Residue replacements in a nanobody against a cupin protein

The target is a cupin domain-containing protein from Chitinophagaceae.

Target sequence: MSNFITLDKLKTKDALEGATVSFFQTDYQTVGYTVMKAGAEVPLHQHPQEAIDIVLEGMLQMTIGESTGILIRGMTSFVPSNVPHTAKAITDCKVITILHPQRKI

Starting nanobody, numbered sequentially along the chain: QVQLAESGGGLVQPGGSLRLSCSASGGNVRFSSMGWYRQAPGKQRELVASITTDDSGDTNYADSVKGRFTISRDNVEKRVYLEMNNLKPEDTAVYYCNADSFLWEYWGQGTQVTVSS

Backbone model:
Amino acid sequence: MSNFITLDKLKTKDALEGATVSFFQTDYQTVGYTVMKAGAEVPLHQHPQEAIDIVLEGMLQMTIGESTGILIRGMTSFVPSNVPHTAKAITDCKVITILHPQRKI
Amino acid sequence: QVQLAESGGGLVQPGGSLRLSCSASGGNVRFSSMGWYRQAPGKQRELVASITTDDSGDTNYADSVKGRFTISRDNVEKRVYLEMNNLKPEDTAVYYCNADSFLWEYWGQGTQVTVSS
């Protein structure tokens, strides 16, 4: 596996209407890359992995537990383990998600 | 919103059988796998069985249920089943339907299974 990875060259999956995901995994983490069209919504979900979301482009609204925030380029969220959360692309968005421990995909 | 609806739980005697069903509705989400977890009082939620949604239909089972439980799914209707045979008191738990969409994970509300005389 290369130590140098270009996110836009990763194989994509159509994960939901208006969004694609791609990812790579290390022994300990899943690194995801989500490209969202404006209006796309990731439905309410939760998982045992904690997550860091980093916005590369666009304006993303996130609700984590009872907190709602707007993230733009360079802003980051932290989602603790098993906390329900959702996301909505206000504009077209590109988002990195780092999950620890790794997802079982 | 994605909704996972479980059915088929209940009270059964040791050695008995139950069939759990879970249907997914809402949201335009593509699942990569579906499955079942369980949580007994005072214990952590644990994987019971999972099945991938691709053509391979690869399955995974907890060691404690191998040979007794069988997972299957209906590719057309986004539905997953758990056939539970030779049930033991240790199988008593709330059983949760789970669905993965690569980076995202969805849960049902759970259905109680109780194995007791």
């Amino acid at each position: 596996m290369s130590n140098f990875i270009t996110l836009d060259k990763l194989k994509t999956k159509d994960a939901l209407e208006g969004a694609t995901v791609s990812f790579f995994q290390t022994d300990y983490q899943t690194v995801g890359y989500t490209v969202m069209k404006a209006g796309a919504e990731v439905p309410l979900h939760q998982h045992p992995q904690e997550a860091i979301d980093i916005v590369l482009e666009g304006m993303l609204q996130m609700t984590i537990g009872e907190s709602t925030g707007i993230l733009i380029r360079g802003m980051t969220s932290f989602v603790p383990s098993n906390v329900p959360h959702t996301a909505k692309a206000i504009t077209d968005c590109k988002v990195i998600t780092i999950l620890h421990p790794q997802r079982k995909i | 919103q994605v909704q996972l609806a479980e059915s088929g739980g209940g009270l059964v005697q040791p050695g008995g059988s139950l069939r759990l069903s879970c249907s997914a509705s809402g949201g335009n989400v593509r699942f990569s796998s579906m499955g079942w977890y369980r949580q007994a009082p005072g214990k952590q939620r644990e994987l019971v069985a999972s099945i991938t949604t691709d053509d391979s239909g690869d399955t995974n089972y907890a060691d404690s249920v191998k040979g007794r439980f069988t997972i299957s799914r209906d590719n057309v209707e986004k539905r997953v089943y758990l056939e539970m045979n030779n049930l033991k008191p240790e199988d008593t738990a709330v059983y949760y339907c789970n669905a993965d969409s690569f980076l995202w994970e969805y849960w049902g509300q759970g259905t109680q299974v109780t194995v007791s005389s």

Every structure and every effect on binding described here comes from computation, and none from measurement.

Round 1. The starting nanobody is the baseline, and the replacements are F102L+Y106R, both in its CDR3 loop. F102 lies against target K13, A15, V21 and F23, with a backbone hydrogen bond to target R103, while Y106 rests on target P43 and H45. Computed binding goes down, and the pair is dropped. The model cannot place this variant reliably, so its contacts are unknown. Losing aromatic rings may cost packing at either site, but the two effects cannot be separated.

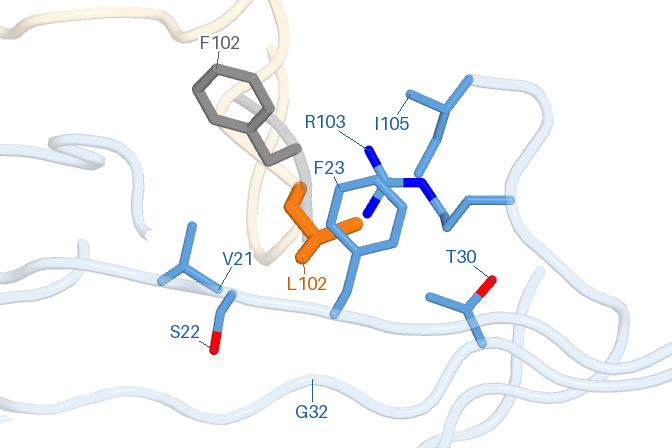
F102L near target V21, F23 and R103, with the old side chain in gray, the new one in orange and target residues in blue. In every panel, a dashed line is a polar contact in that particular model; some don't hold up in repeat predictions, and the text doesn't count them.

Round 2. L103Q changes a CDR3 leucine that nestles against V21, G32 and L99 on the target's strands. Predicted binding is much weaker, so leucine stays. No dependable structure emerges. A likely explanation is that glutamine brings a polar amide into a nonpolar spot, where it would shed water without finding good hydrogen-bond partners.

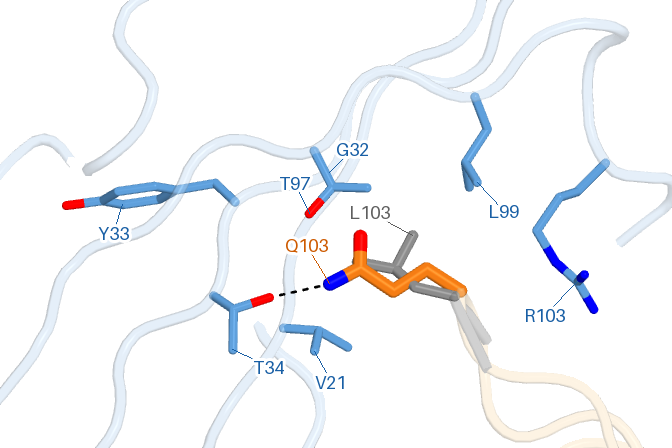
L103Q beside target V21, G32, T34 and L99.

Round 3. E105D shortens an acidic CDR3 side chain by one carbon. The glutamate forms a salt bridge with target R103 and leans on both that arginine and target H47, while its backbone hydrogen-bonds to the backbone of target Q46. The replacement is expected to hurt and is not kept. The bound arrangement is uncertain, but keeping the charge is evidently not enough. Aspartate may offer too little reach and too little nonpolar surface.

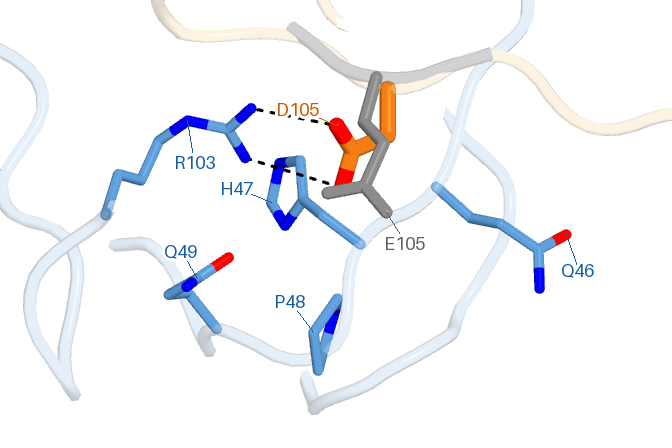
E105D with target Q46, H47 and R103.

Round 4. N28M+E105Y combines replacements in CDR1 and CDR3. N28 touches target E17 and hydrogen-bonds to it, including a link between the backbones, and E105 again holds target Q46, H47 and R103. This variant is less likely to bind, by the model, and the baseline stands. There is no trustworthy structure to inspect. Methionine lacks asparagine's hydrogen-bonding amide, and a rigid tyrosine ring may fit poorly where a flexible chain lay, but either could be responsible.

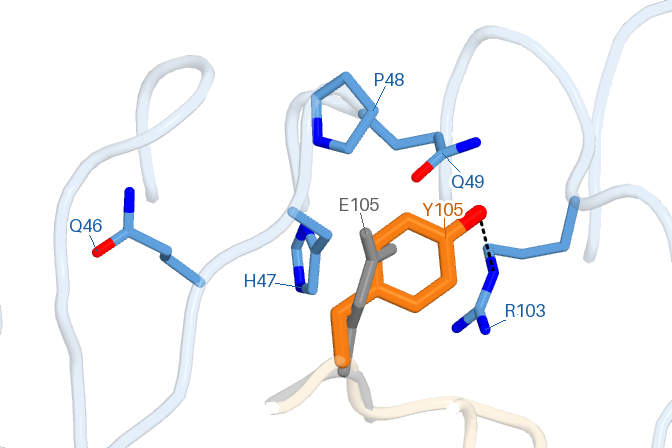
E105Y among target Q46, H47, P48 and R103.

Round 5. E105L puts a nonpolar side chain in place of the glutamate that pairs with target R103 and lies along target H47. Predicted binding is essentially unchanged, and the baseline keeps E105. Leucine preserves the backbone bond to target Q46 and the packing on H47 and R103. The salt bridge disappears, as does the contact between binder L103 and target L99. This suggests that the charge is dispensable when a nonpolar side chain covers the same surface.

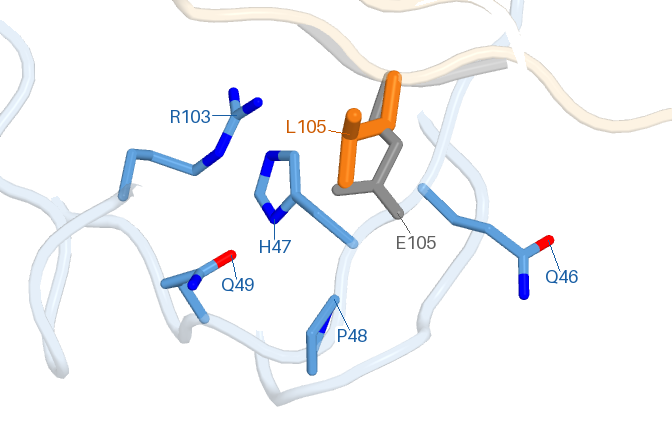
E105L next to target Q46, H47 and R103.

Round 6. Y106F removes the hydroxyl from the CDR3 ring that sits on target P43 and H45. Computed binding goes up, and F106 joins the baseline. The ring keeps those partners and now also touches target L44, although binder F102 loses contact with target V21. The tyrosine hydroxyl had no modelled hydrogen bond to the target, so a plain hydrophobic ring probably settles more comfortably on this loop.

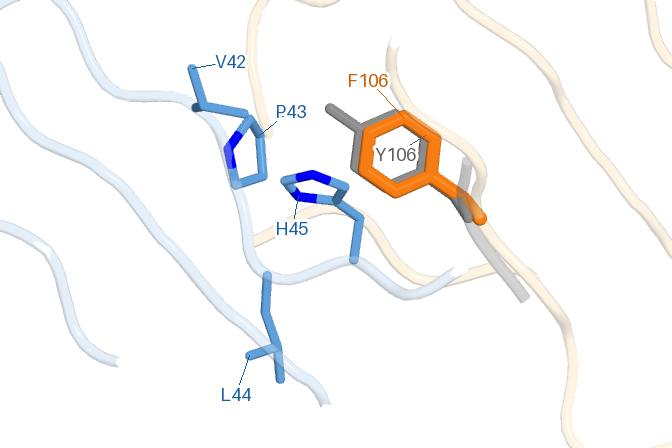
Y106F alongside target P43, L44 and H45.

Round 7. E105M is made on the baseline carrying F106, where the glutamate bonds to the backbone of target Q46, rests on H47 and forms its salt bridge with R103. The predicted effect is positive, and methionine is carried forward. It keeps the backbone bond and lies against both H47 and R103 of the target. Nearby, the binder's framework residue W107 gains a hydrogen bond to the Q46 backbone, the backbone of binder L103 bonds to target R103, and binder F102 regains target V21. Binder N28 gives up a hydrogen bond to target E17, and binder L103 slips off target L99. A long, unbranched, uncharged chain may follow the histidine and arginine surfaces better than leucine does, without the cost of partly burying a carboxylate.

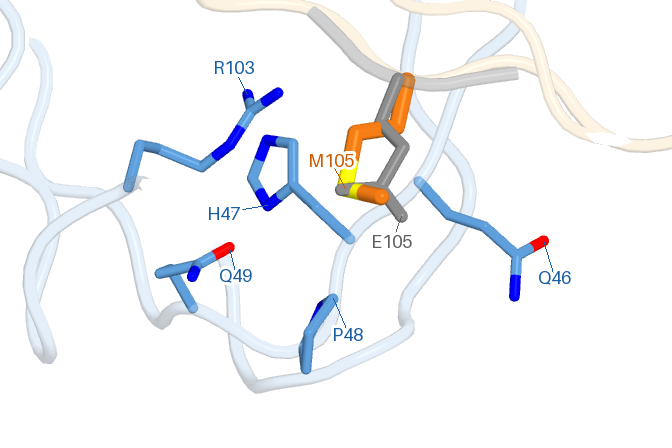
E105M with target Q46, H47, P48 and R103.

Round 8. F102G strips away the side chain that covers target K13, A15, V21 and F23. Computed binding falls sharply, so the baseline retains phenylalanine. Glycine keeps only the backbone hydrogen bond to target R103, and neighboring binder S101 loses its bond to the backbone of target A15. The large penalty probably reflects an uncovered hydrophobic patch, perhaps together with a floppier loop.

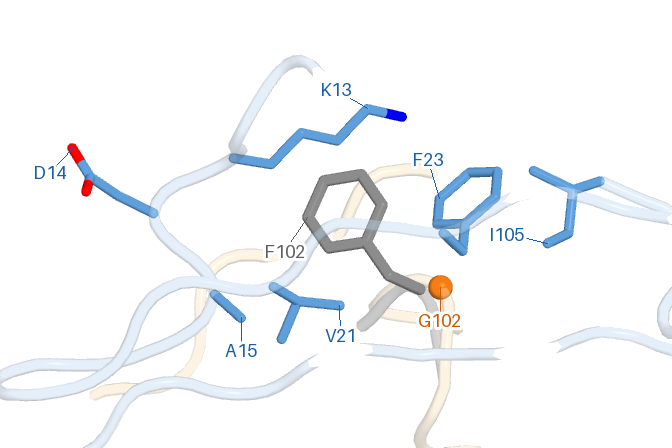
F102G facing target K13, A15, V21 and F23.

Round 9. F102I swaps the same ring, spread over target K13, A15, V21 and F23, for a branched aliphatic group. By the model, the variant is about as likely to bind as the baseline, and it is not adopted. Isoleucine no longer reaches K13 or A15, but it holds V21, F23 and the backbone bond to target R103. An aromatic ring thus seems optional, provided enough hydrophobic bulk meets V21 and F23.

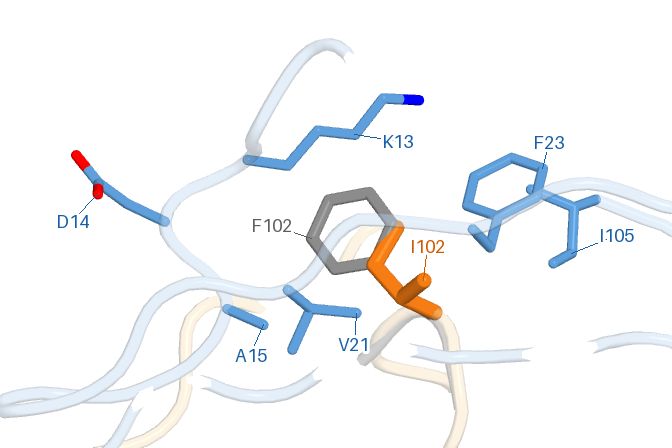
F102I near target K13, A15, V21 and F23.

Round 10. S101T+L103H alters two CDR3 positions. S101 hydrogen-bonds to the backbone of target A15, and L103 contacts target V21 and G32, with a backbone bond to target R103. The predicted effect is strongly negative, and neither replacement is kept. The model finds no convincing way to seat this variant. A polar histidine in the leucine's nonpolar site would echo round 2, though threonine's extra methyl group could also crowd the loop.

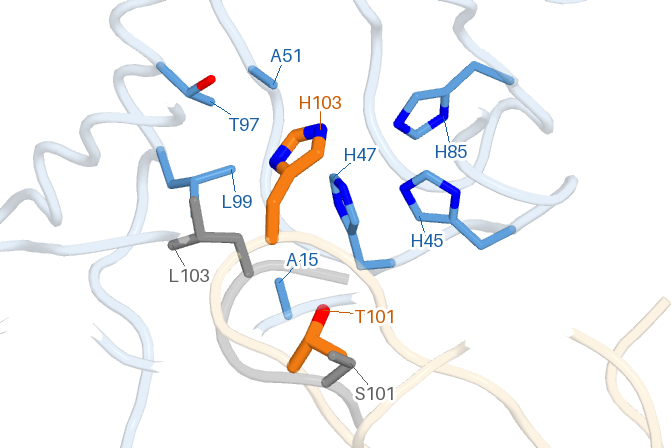
S101T+L103H with target A15, H45, H47 and L99.

Round 11. S32N+F102Y pairs a replacement at a CDR1 serine that has no consistent target contact with one at the ring covering target K13, A15, V21 and F23. Predicted binding is stronger, and both enter the baseline. N32 also makes no lasting contact, while Y102 has the same partners as phenylalanine, including the backbone bond to target R103. The contacts therefore do not explain the gain, and neither replacement can be credited alone.

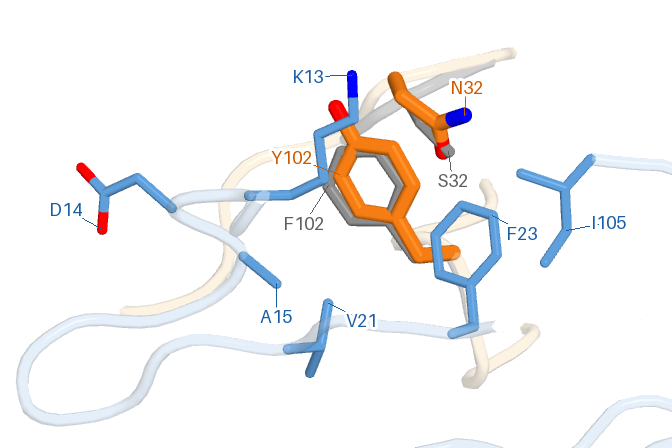
S32N+F102Y, with target K13, D14, A15, V21 and F23 drawn.

Round 12. Y102V puts a small branched side chain where the tyrosine spans target K13, A15, V21 and F23. Computed binding goes down, and tyrosine remains. Valine still touches those residues and keeps the backbone bond to target R103, and binder R30 even adds contact with target A15. The list of partners does not account for the loss. Valine may simply bury less surface than a ring or an isoleucine.

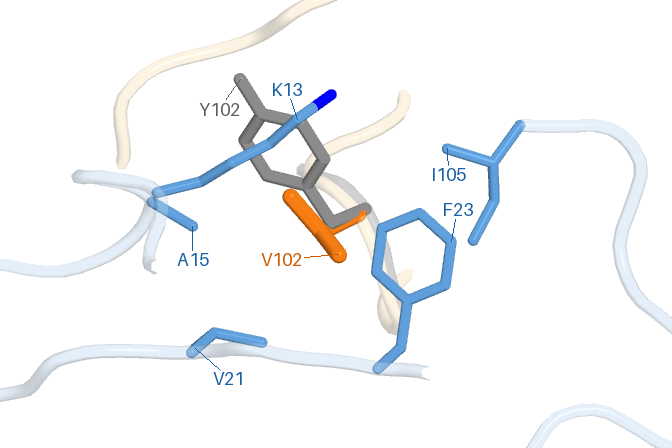
Y102V beside target K13, A15, V21 and F23.

Round 13. M105E restores the original glutamate in place of the methionine that lies on target H47 and R103 and bonds to the Q46 backbone. The reversal is expected to hurt, so methionine stays. Glutamate keeps those contacts and recovers the salt bridge. Binder Q1 also gains a hydrogen bond to the target L44 backbone, binder R30 touches target A15, and the backbone of binder W104 bonds to target R103. However, binder W107 loses both its hydrogen bond and its packing with target Q46. Together with round 7, this suggests that methionine's fit, and the W107 contact that accompanies it, are worth more than the charge pair.

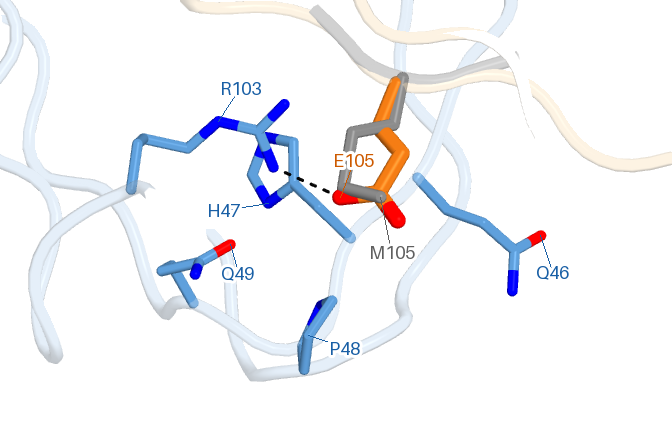
M105E among target Q46, H47 and R103.

Round 14. V29F+Y102E enlarges a CDR1 valine that touches target P43 and places an acid where tyrosine covers target K13, A15, V21 and F23. This design is far less likely to bind, by the model, and is set aside. Its position on the target is unresolved. A carboxylate should suit V21 and F23 poorly, even with K13 nearby, but the bulkier residue at binder position 29 may contribute as well.

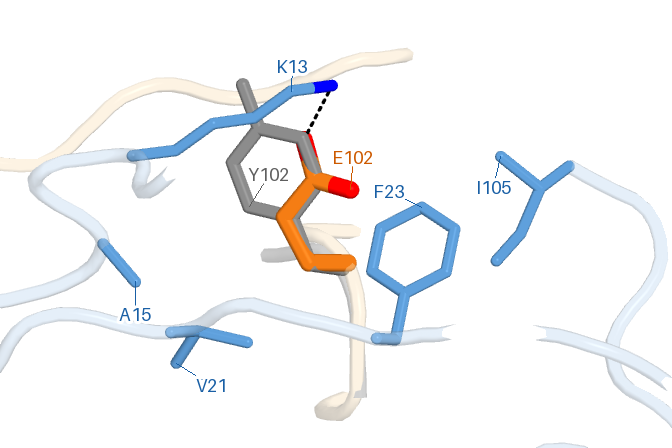
Y102E with target K13, A15, V21 and F23.

Round 15. Y102L+F106V replaces the CDR3 ring on target K13, A15, V21 and F23 and the one on target P43, L44 and H45. Predicted binding is much weaker, and the baseline keeps both rings. No reliable complex is available to show why. Both new side chains are hydrophobic, so reduced size or altered shape is the likelier problem. As in round 1, leucine at 102 comes with the loss of the ring at 106, and their shares remain unknown.

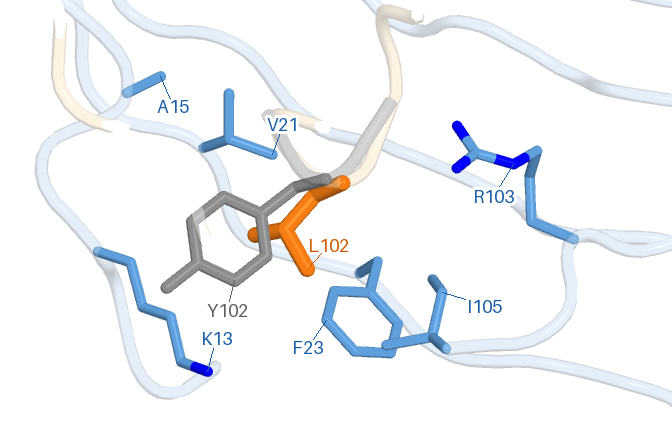
Y102L near target V21, F23 and R103.

Round 16. Y102N introduces a short polar amide in place of the tyrosine lying across target K13, A15, V21 and F23. Computed binding drops steeply, and the replacement is discarded. Asparagine retains only target V21 and the backbone bond to target R103. The losses spread: binder N28 and S101 lose hydrogen bonds to the backbones of target E41 and A15, respectively, and binder R30 loses its salt bridge with target D14. As with glycine, too little hydrophobic bulk here appears to loosen the surrounding interface.

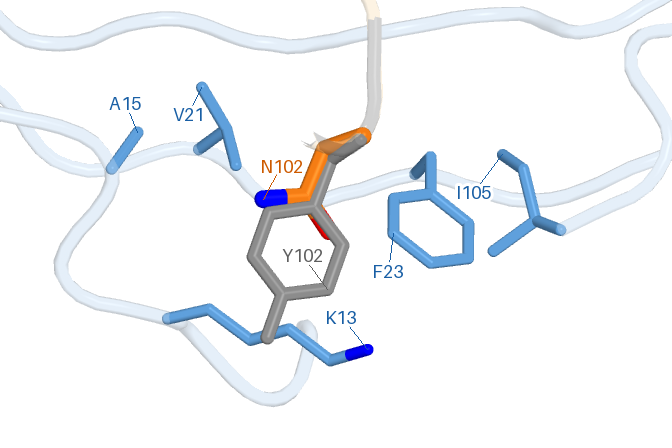
Y102N facing target K13, A15, V21 and F23.

The best design overall is the baseline set in round 11, carrying S32N+F102Y+E105M+Y106F. Its predicted binding is much stronger than that of the starting nanobody, and the model has moderate confidence in its interface.

Final nanobody: QVQLAESGGGLVQPGGSLRLSCSASGGNVRFNSMGWYRQAPGKQRELVASITTDDSGDTNYADSVKGRFTISRDNVEKRVYLEMNNLKPEDTAVYYCNADSYLWMFWGQGTQVTVSS

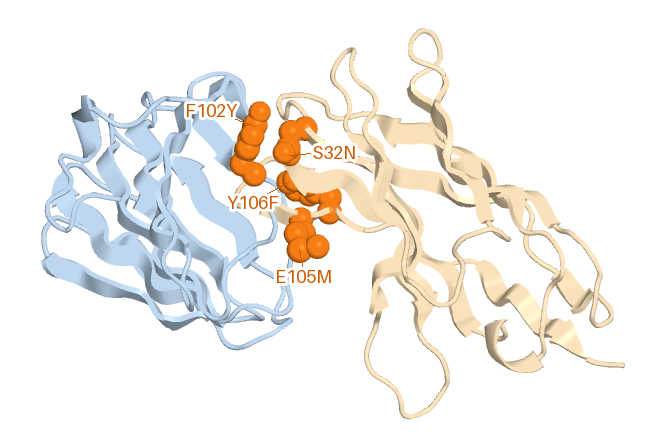
The whole final complex, with the target in pale blue, the nanobody in pale orange and the side chains that differ from the start as orange spheres.

For this target, the predictions favor a largely hydrophobic CDR3 stretch from binder position 102 to 106, held in place by backbone hydrogen bonds. Position 102 does best with a sizable nonpolar group against target V21 and F23: tyrosine or phenylalanine, with isoleucine about matching phenylalanine. Position 103 favors its leucine against target V21, G32 and L99. At 105, flexible, uncharged methionine along target H47 and R103 is preferred over glutamate, despite the lost salt bridge. At 106, phenylalanine suits the target's P43, L44 and H45.

Binder W104 is never replaced, but its broad modelled contact with target A15, L16, V21, T34, V42 and H45 argues for keeping it. The same caution applies to the binder's supporting polar links: R30 to target D14 and A15, D100 to target R103, and W107 to target Q46.

The predictions argue against small or polar residues at binder position 102, polar ones at 103, and a short acid at 105. They also discourage giving up the ring at 106, although that evidence comes only from paired replacements.